# A minibinder interface with the UPF0102 protein Cyan10605_1937

The target is Cyan10605_1937, a UPF0102 protein from Cyanophyceae. Its site combines the face of a helix with neighboring strands and loops.

Target sequence: MKKIGSLGEKIIAQWLINKGYSVIESNWHCRWGEIDLIVINKSLKEIIFVEVKTRSIKNWDDNGLYSINNKKQEKLWLTASLFLEKNQIFTDWNCRFDIALLTYKKLTNFGTVFSVNDNCLRPKFNYEGYQFEMVDYLENAF

Starting minibinder: MTEREEAEMLMREIIREVEELKKSVGDLDELMPKIVRVAHGKAKGKSPYIPGRLFKLQANLLKEVKAEAAARQ

Predicted complex (target, then binder):
């Protein structure tokens, strides 16, 4: 397993927890594919399937980061349908597919960057020797 | 028209196409991806009501196929 992608998923999971969601699965697999994160909001009866895209800041490309091709989207819809078949307690819940977009760079001992996040700045997370930045979080992306 | 009314209209269109697919496709592993392709093509990024209703439809079809297979053994 690639360490950077796994770290990005953990960052997004914690960020969603801090916003009041419950994470019920990470890296859920079935015969049709896999889903990076599955989270719920019990009070709204909402289940959210989250795709996490993590890229080095050096290799960042706006168009590539913001898109998931239709074949991948269809696979994610199909994979989610099997999850819900196996977990019927979520019957009648609304569901959506979100995309979390992260970049990362290595930290230095003297170059640690602290995020300023109260208004319009992108959140930054220092974790495991890297600084991650959430470029965007796209609700109901597909 | 409201977002909910539009979503319900789209869901009725999807169900109609699913019923036609059921007539010509008997293998569940072939049918399920085709259902998703129809629904995704019509409704991606629109109402969260549609994916939830679609997935319930698929779960019910899976139960029917499993019940028929068990009855034949």
């Amino acid at each position: 397993m690639k360490k950077i992608g796994s770290l990005g998923e953990k960052i997004i999971a914690q960020w969603l927890i801090n916003k009041g969601y419950s994470v019920i699965e990470s890296n859920w697999h079935c015969r049709w594919g896999e889903i990076d994160l599955i989270v719920i909001n019990k009070s709204l009866k909402e289940i959210i399937f989250v795709e996490v895209k993590t890229r080095s800041i050096k290799n960042w490309d706006d168009n590539g980061l913001y898109s998931i091709n239709n074949k991948k989207q269809e696979k994610l819809w199909l994979t989610a349908s099997l999850f819900l078949e196996k977990n019927q307690i979520f019957t009648d819940w609304n569901c959506r597919f979100d995309i979390a977009l992260l970049t990362y760079k290595k930290l230095t001992n003297f170059g640690t960057v602290f995020s300023v996040n109260d208004n319009c700045l992108r959140p930054k997370f220092n974790y495991e020797g890297y600084q991650f930045e959430m470029v965007d979080y796209l609700e109901n992306a597909f | 028209m409201t977002e909910r009314e539009e979503a319900e209209m789209l869901m009725r269109e999807i169900i109609r196409e699913v019923e036609e697919l059921k007539k010509s496709v008997g293998d569940l592993d072939e049918l399920m991806p085709k259902i998703v392709r129809v629904a995704h093509g019509k409704a991606k990024g629109k109402s969260p009501y549609i994916p939830g209703r679609l997935f319930k439809l698929q779960a019910n079809l899976l139960k029917e196929v499993k019940a028929e297979a068990a009855a034949r053994q």

The target's helical face includes E74, W77, L78, S81 and E85. It is flanked by R31 and W32, by the stretch from T91 to F97, and by N140. The binder meets this site with its second and third helices and the loop between them.

All structures and changes in binding are computed predictions, not measurements. Mutations are always in the binder, and each mutant is built on and compared with the baseline, the best design so far.

## The second helix and the loop

The first mutant is D29G/A39F. Binder D29 forms a salt bridge with target R31, while A39 only grazes target W77. The mutant is predicted to stick to the target less well than the baseline. Neither new residue makes a steady contact, and binder P33 leaves target L78. Loss of the bridge or the added bulk could be responsible.

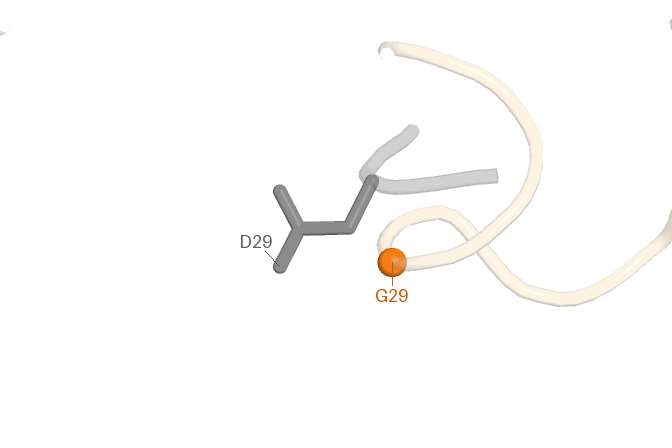
D29G, with the old binder laid onto the new pose and no target residue near enough to draw; close-ups show old side chains in gray, new ones in orange and target residues in blue. In every panel, a dashed line is a polar contact in that particular model; a bond that most other predictions lack is treated as absent in the text.

R37P/G45N replaces an arginine that packs and pairs with target E74, and a loop glycine whose backbone hydrogen-bonds to target N140. The predicted outcome is a large loss, and the model cannot place the binder reliably. Proline probably disrupts the helix, and asparagine may also strain the loop.

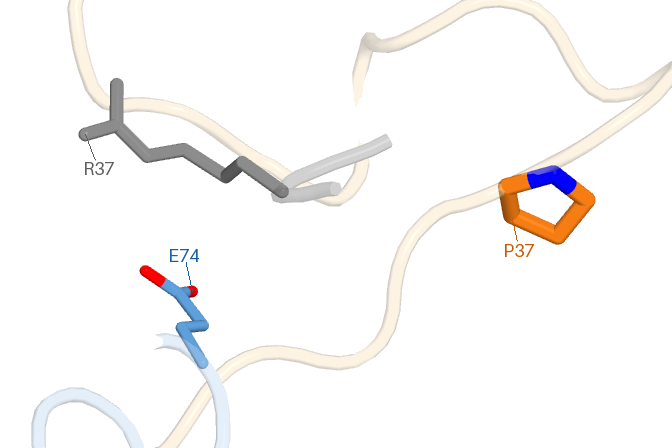
R37P laid onto the baseline pose, beside target E74.

R37A/A43L changes the same arginine and an alanine at the edge of target W77. According to the model, this likely diminishes binding. Binder L43 packs against W77, but A37 scarcely reaches target E74, and binder P51 loses W77. The new packing may not repay the missing salt bridge.

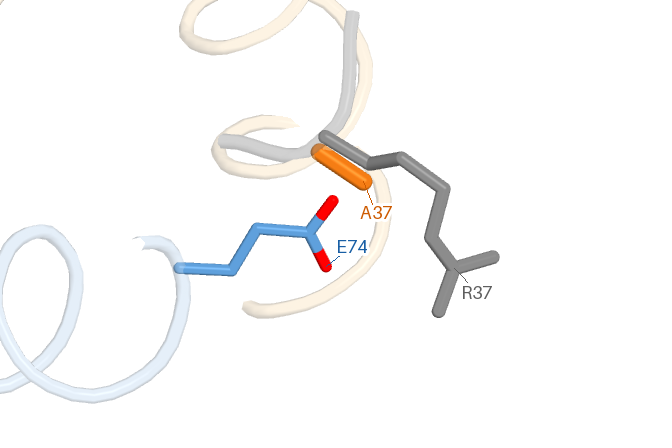
R37A beside target E74.

G45M/P51M alters the glycine bonded to target N140 and a proline resting on target W77 and C95. This binder is expected to hold the target far less well. M51 keeps those contacts and adds target R96, whereas M45 finds no steady partner. The loop may need glycine's backbone freedom, although M51 could also contribute.

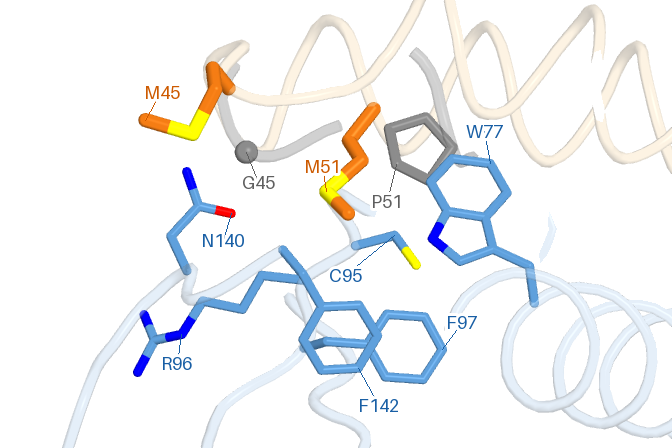
P51M and G45M among target W77, C95, R96, F97, N140 and F142.

G45I/Y49F pairs that glycine with a tyrosine that only brushes target N94. The computed result is a large loss, with no dependable pose. Branched isoleucine restricts the backbone and may suit the loop poorly, though the missing tyrosine hydroxyl cannot be excluded.

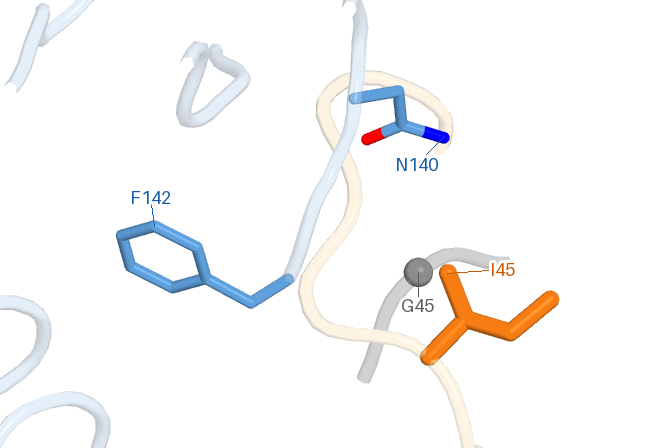
G45I laid onto the baseline pose, near target N140 and F142.

## The third helix and its neighbors

F55A removes a ring nestled among target W77, A80, S81, L84, C95 and F97. The model suggests that it greatly diminishes binding. A55 reaches only W77, and the binder's G45 loses its bond to target N140. This single mutation points to filling that largely hydrophobic pocket as a central requirement.

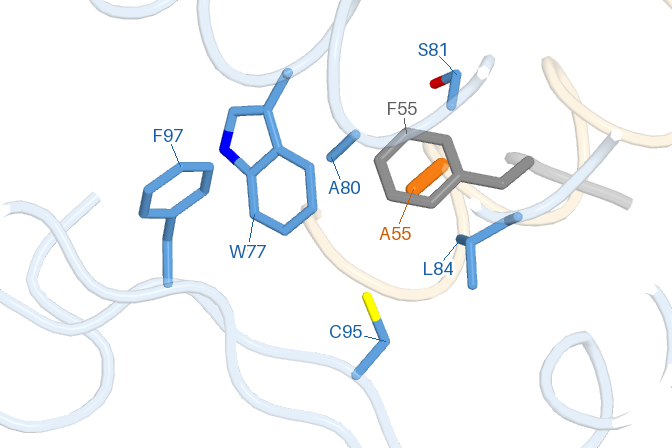
F55A among target W77, A80, S81, L84, C95 and F97.

G52W/A59K enlarges two small residues, the first lying lightly against target W93 and C95, the second against target E85. The mutant is predicted to bind less well. W52 packs on W93 and hydrogen-bonds to the target D92 backbone, and K59 meets target T91. However, binder F55 loses target W77, so the extra bulk may disturb the pocket's fit.

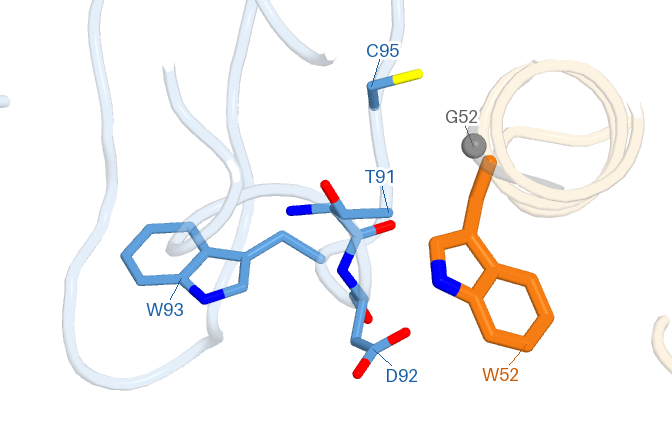
G52W beside target T91, D92, W93 and C95.

R37V/Y49A removes the partner of target E74 and the ring near target N94. The predicted outcome is a large loss, without a reliable placement. Valine cannot form the salt bridge and favors helices less than arginine does, while losing the ring may loosen the binder's own packing.

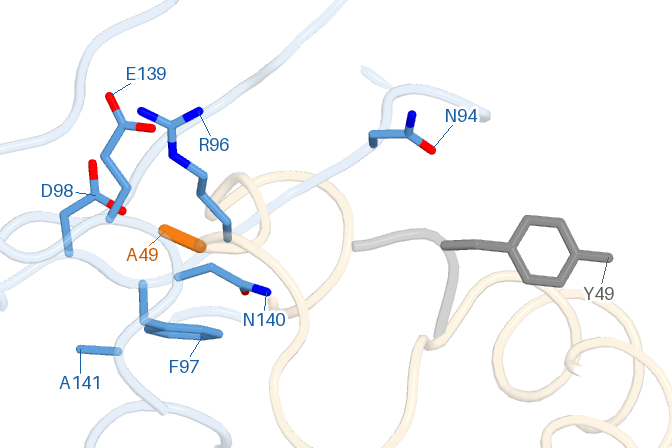
Y49A laid onto the baseline pose, near target N94, R96, F97 and N140.

A59Y/R72K changes the alanine that grazes target E85 and an arginine with no steady target contact. The model indicates that it likely enhances binding, and both mutations enter the baseline. Y59 packs against E85 while K72 stays clear, making tyrosine the likelier, though unproven, cause. Elsewhere, binder A43 settles on target W77, and binder D29 loses its bridge to target R31.

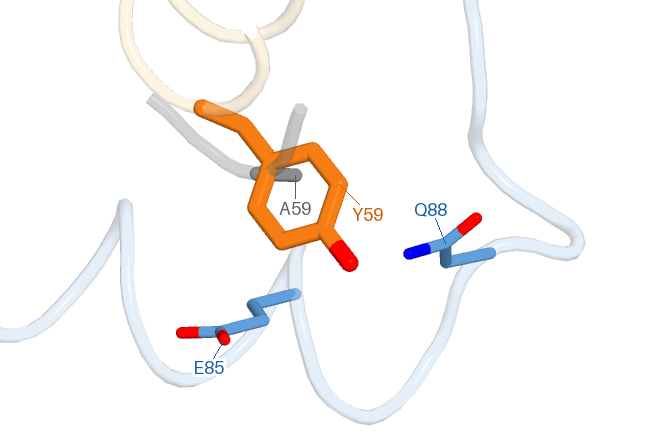
A59Y beside target E85 and Q88.

## Around the target's helical face

V36Y replaces a valine that now packs on target L78. This binder is predicted to stick far less well than the baseline, and no convincing pose emerges. Tyrosine is probably too large for the space between the facing helices.

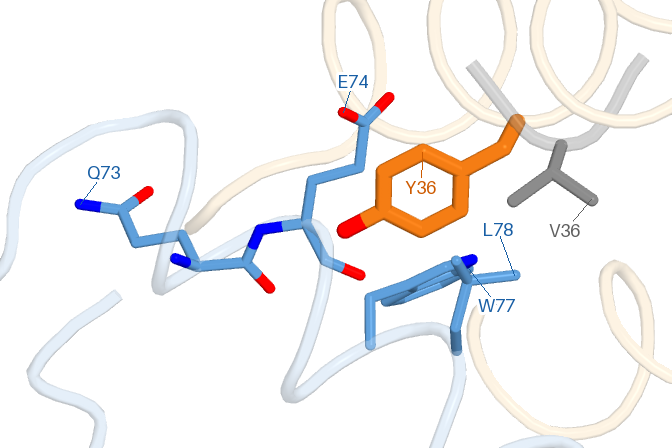
V36Y laid onto the baseline pose, against target Q73, E74, W77 and L78.

H40Q/K56P alters a histidine lying across target Q73, E74 and W77, and a lysine that packs on target T91 and pairs with target D92. The computed outcome is a large loss, leaving the pose unresolved. Glutamine lacks the flat ring, and proline probably distorts the helix beside binder F55. Either could be enough.

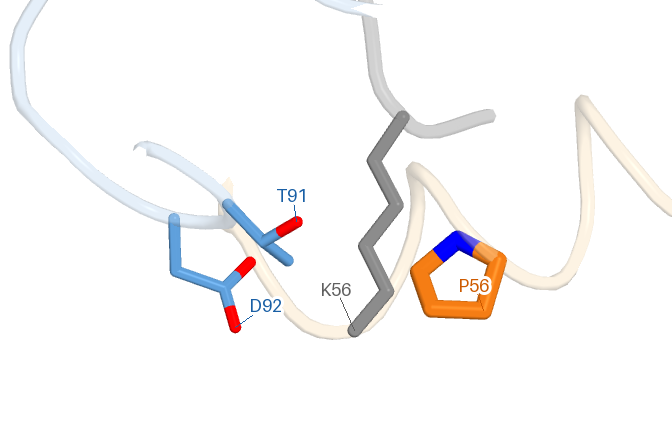
K56P laid onto the baseline pose, near target T91 and D92.

A43E puts a charge in place of the alanine resting on target W77. By the model's account, it greatly diminishes binding, and the binder has no trustworthy placement. Burying a carboxylate against the indole ring is probably costly.

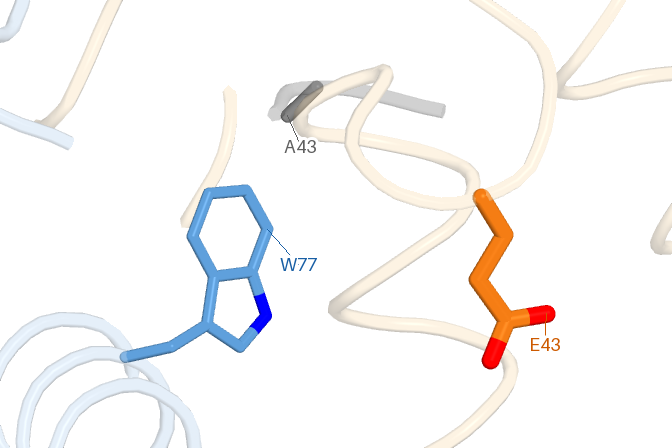
A43E laid onto the baseline pose, beside target W77.

## The pocket and its rim

F55L/Y59H shrinks both the ring in the target's pocket and the ring against target E85. The mutant is expected to bind far less well. The pose shifts, and although H59 retains E85, L55 keeps only target W77 and F97, losing S81, L84 and C95. As with F55A, an underfilled pocket is a plausible cause.

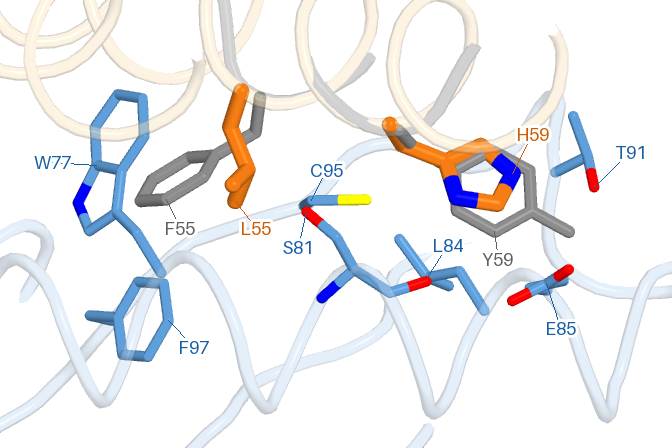
F55L and Y59H, with the old binder laid onto the new pose, near target W77, S81, L84, E85, C95 and F97.

G52S adds a small polar side chain where glycine skims target W93 and C95. The predicted outcome is a large gain, and the mutation joins the baseline. S52 itself only brushes C95, so its contacts do not explain the result. The pose shifts: binder D29 regains target R31 and packs on target W32, and binder M32 meets target L78, while several hydrogen bonds from the binder's loop region disappear. Serine may steady the helix or favor this different seating.

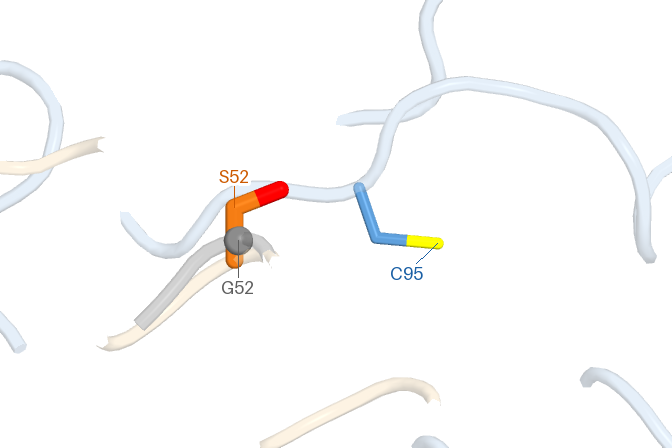
G52S near target C95, with the old binder laid onto the new pose.

D29I/L62F changes the aspartate now engaging target R31 and W32, and a leucine just touching target L78 and S81. The model suggests that it sharply diminishes binding, and offers no reliable pose. Isoleucine forfeits the salt bridge, and phenylalanine may crowd the target helix.

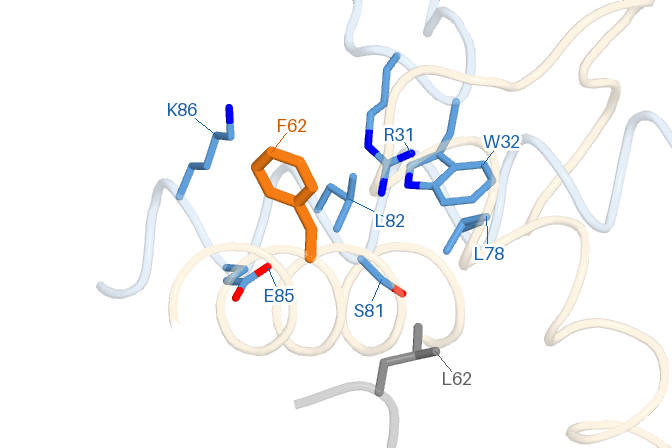
L62F laid onto the baseline pose, near target W32, L78, S81, L82 and E85.

A39W enlarges an alanine at the fringe of target W77. This binder is predicted to hold the target far less well. W39 does pack on W77, but the pose shifts, binder F55 loses target A80, and binder K56 loses its hydrogen bonds to the target T91 and W93 backbone. Together with the earlier A39F mutant, this suggests little room for a ring here.

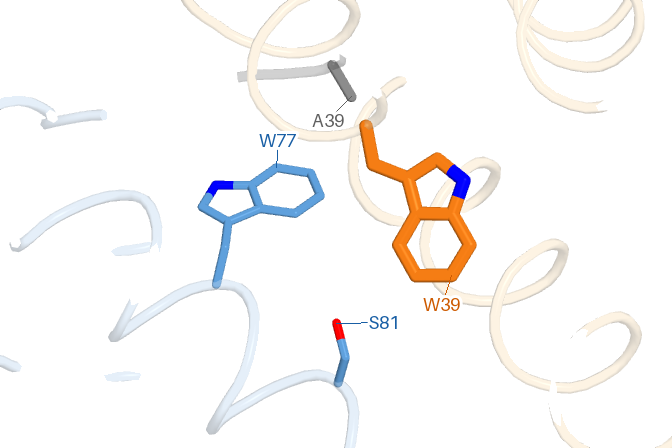
A39W beside target W77 and S81.

K56Y/Y59L replaces that lysine, which also packs on target C95, and a tyrosine now spanning target S81, L84, E85 and T91. The computed outcome is essentially no change, so the baseline stays. Y56 keeps C95 and the bond to target W93, while L59 retains S81 and L84. Preserving these contacts may suffice, or the two mutations may offset each other.

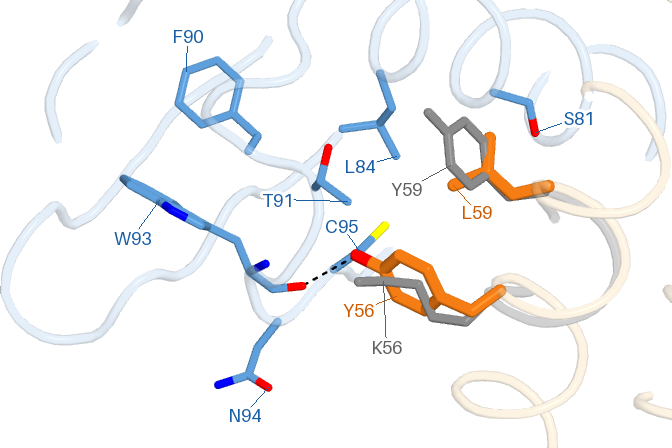
K56Y and Y59L among target S81, L84, T91, W93 and C95.

V36A trims a valine packed against target E74, W77 and L78. According to the model, it likely has little effect on binding, and it is not carried forward. A36 makes only faint contact, but binder P51 and L54 gain target W77 and binder M32 gains target W32, which may compensate.

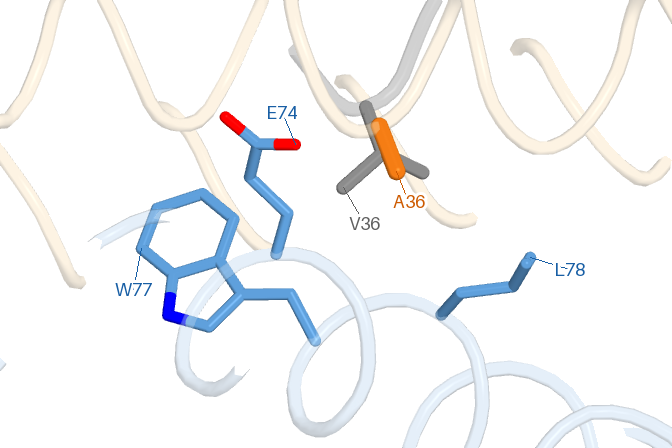
V36A beside target E74, W77 and L78.

## The complete interface

The best design carries G52S/A59Y/R72K. It is predicted to bind far better than the starting design, and its interface is modelled with confidence.

Final minibinder: MTEREEAEMLMREIIREVEELKKSVGDLDELMPKIVRVAHGKAKGKSPYIPSRLFKLQYNLLKEVKAEAAAKQ

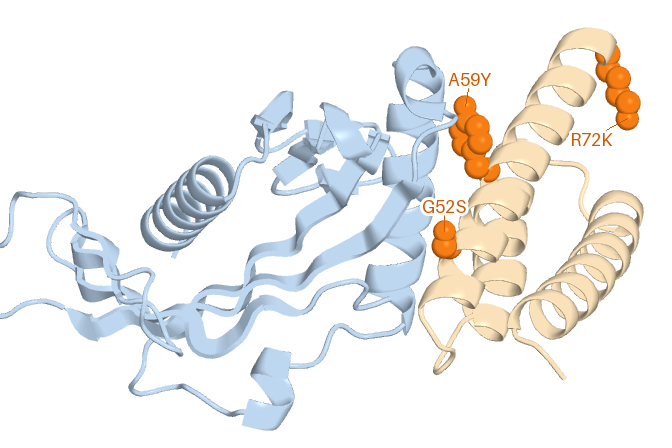
The final complex, with the target in pale blue, the binder in pale orange and the side chains changed from the start as orange spheres.

The predictions favor phenylalanine at binder position 55, filling the pocket formed by target W77, A80, L84, C95 and F97. On its rim, they favor serine at binder position 52 and a sizeable side chain at 59, where tyrosine serves and leucine is tolerated alongside Y56. Position 56 appears to suit a long side chain that can hydrogen-bond to the target's backbone at W93.

Along the target helix, the predictions favor small nonpolar residues at binder positions 36, 39 and 43. They also support keeping binder H40 across target Q73, E74 and W77, R37 against target E74, D29 near target R31, and glycine at loop position 45, although these were changed only in double mutants. They disfavor large rings at binder positions 36 and 39, a negative charge at 43, a smaller side chain at 55, and probably proline within either contacting helix.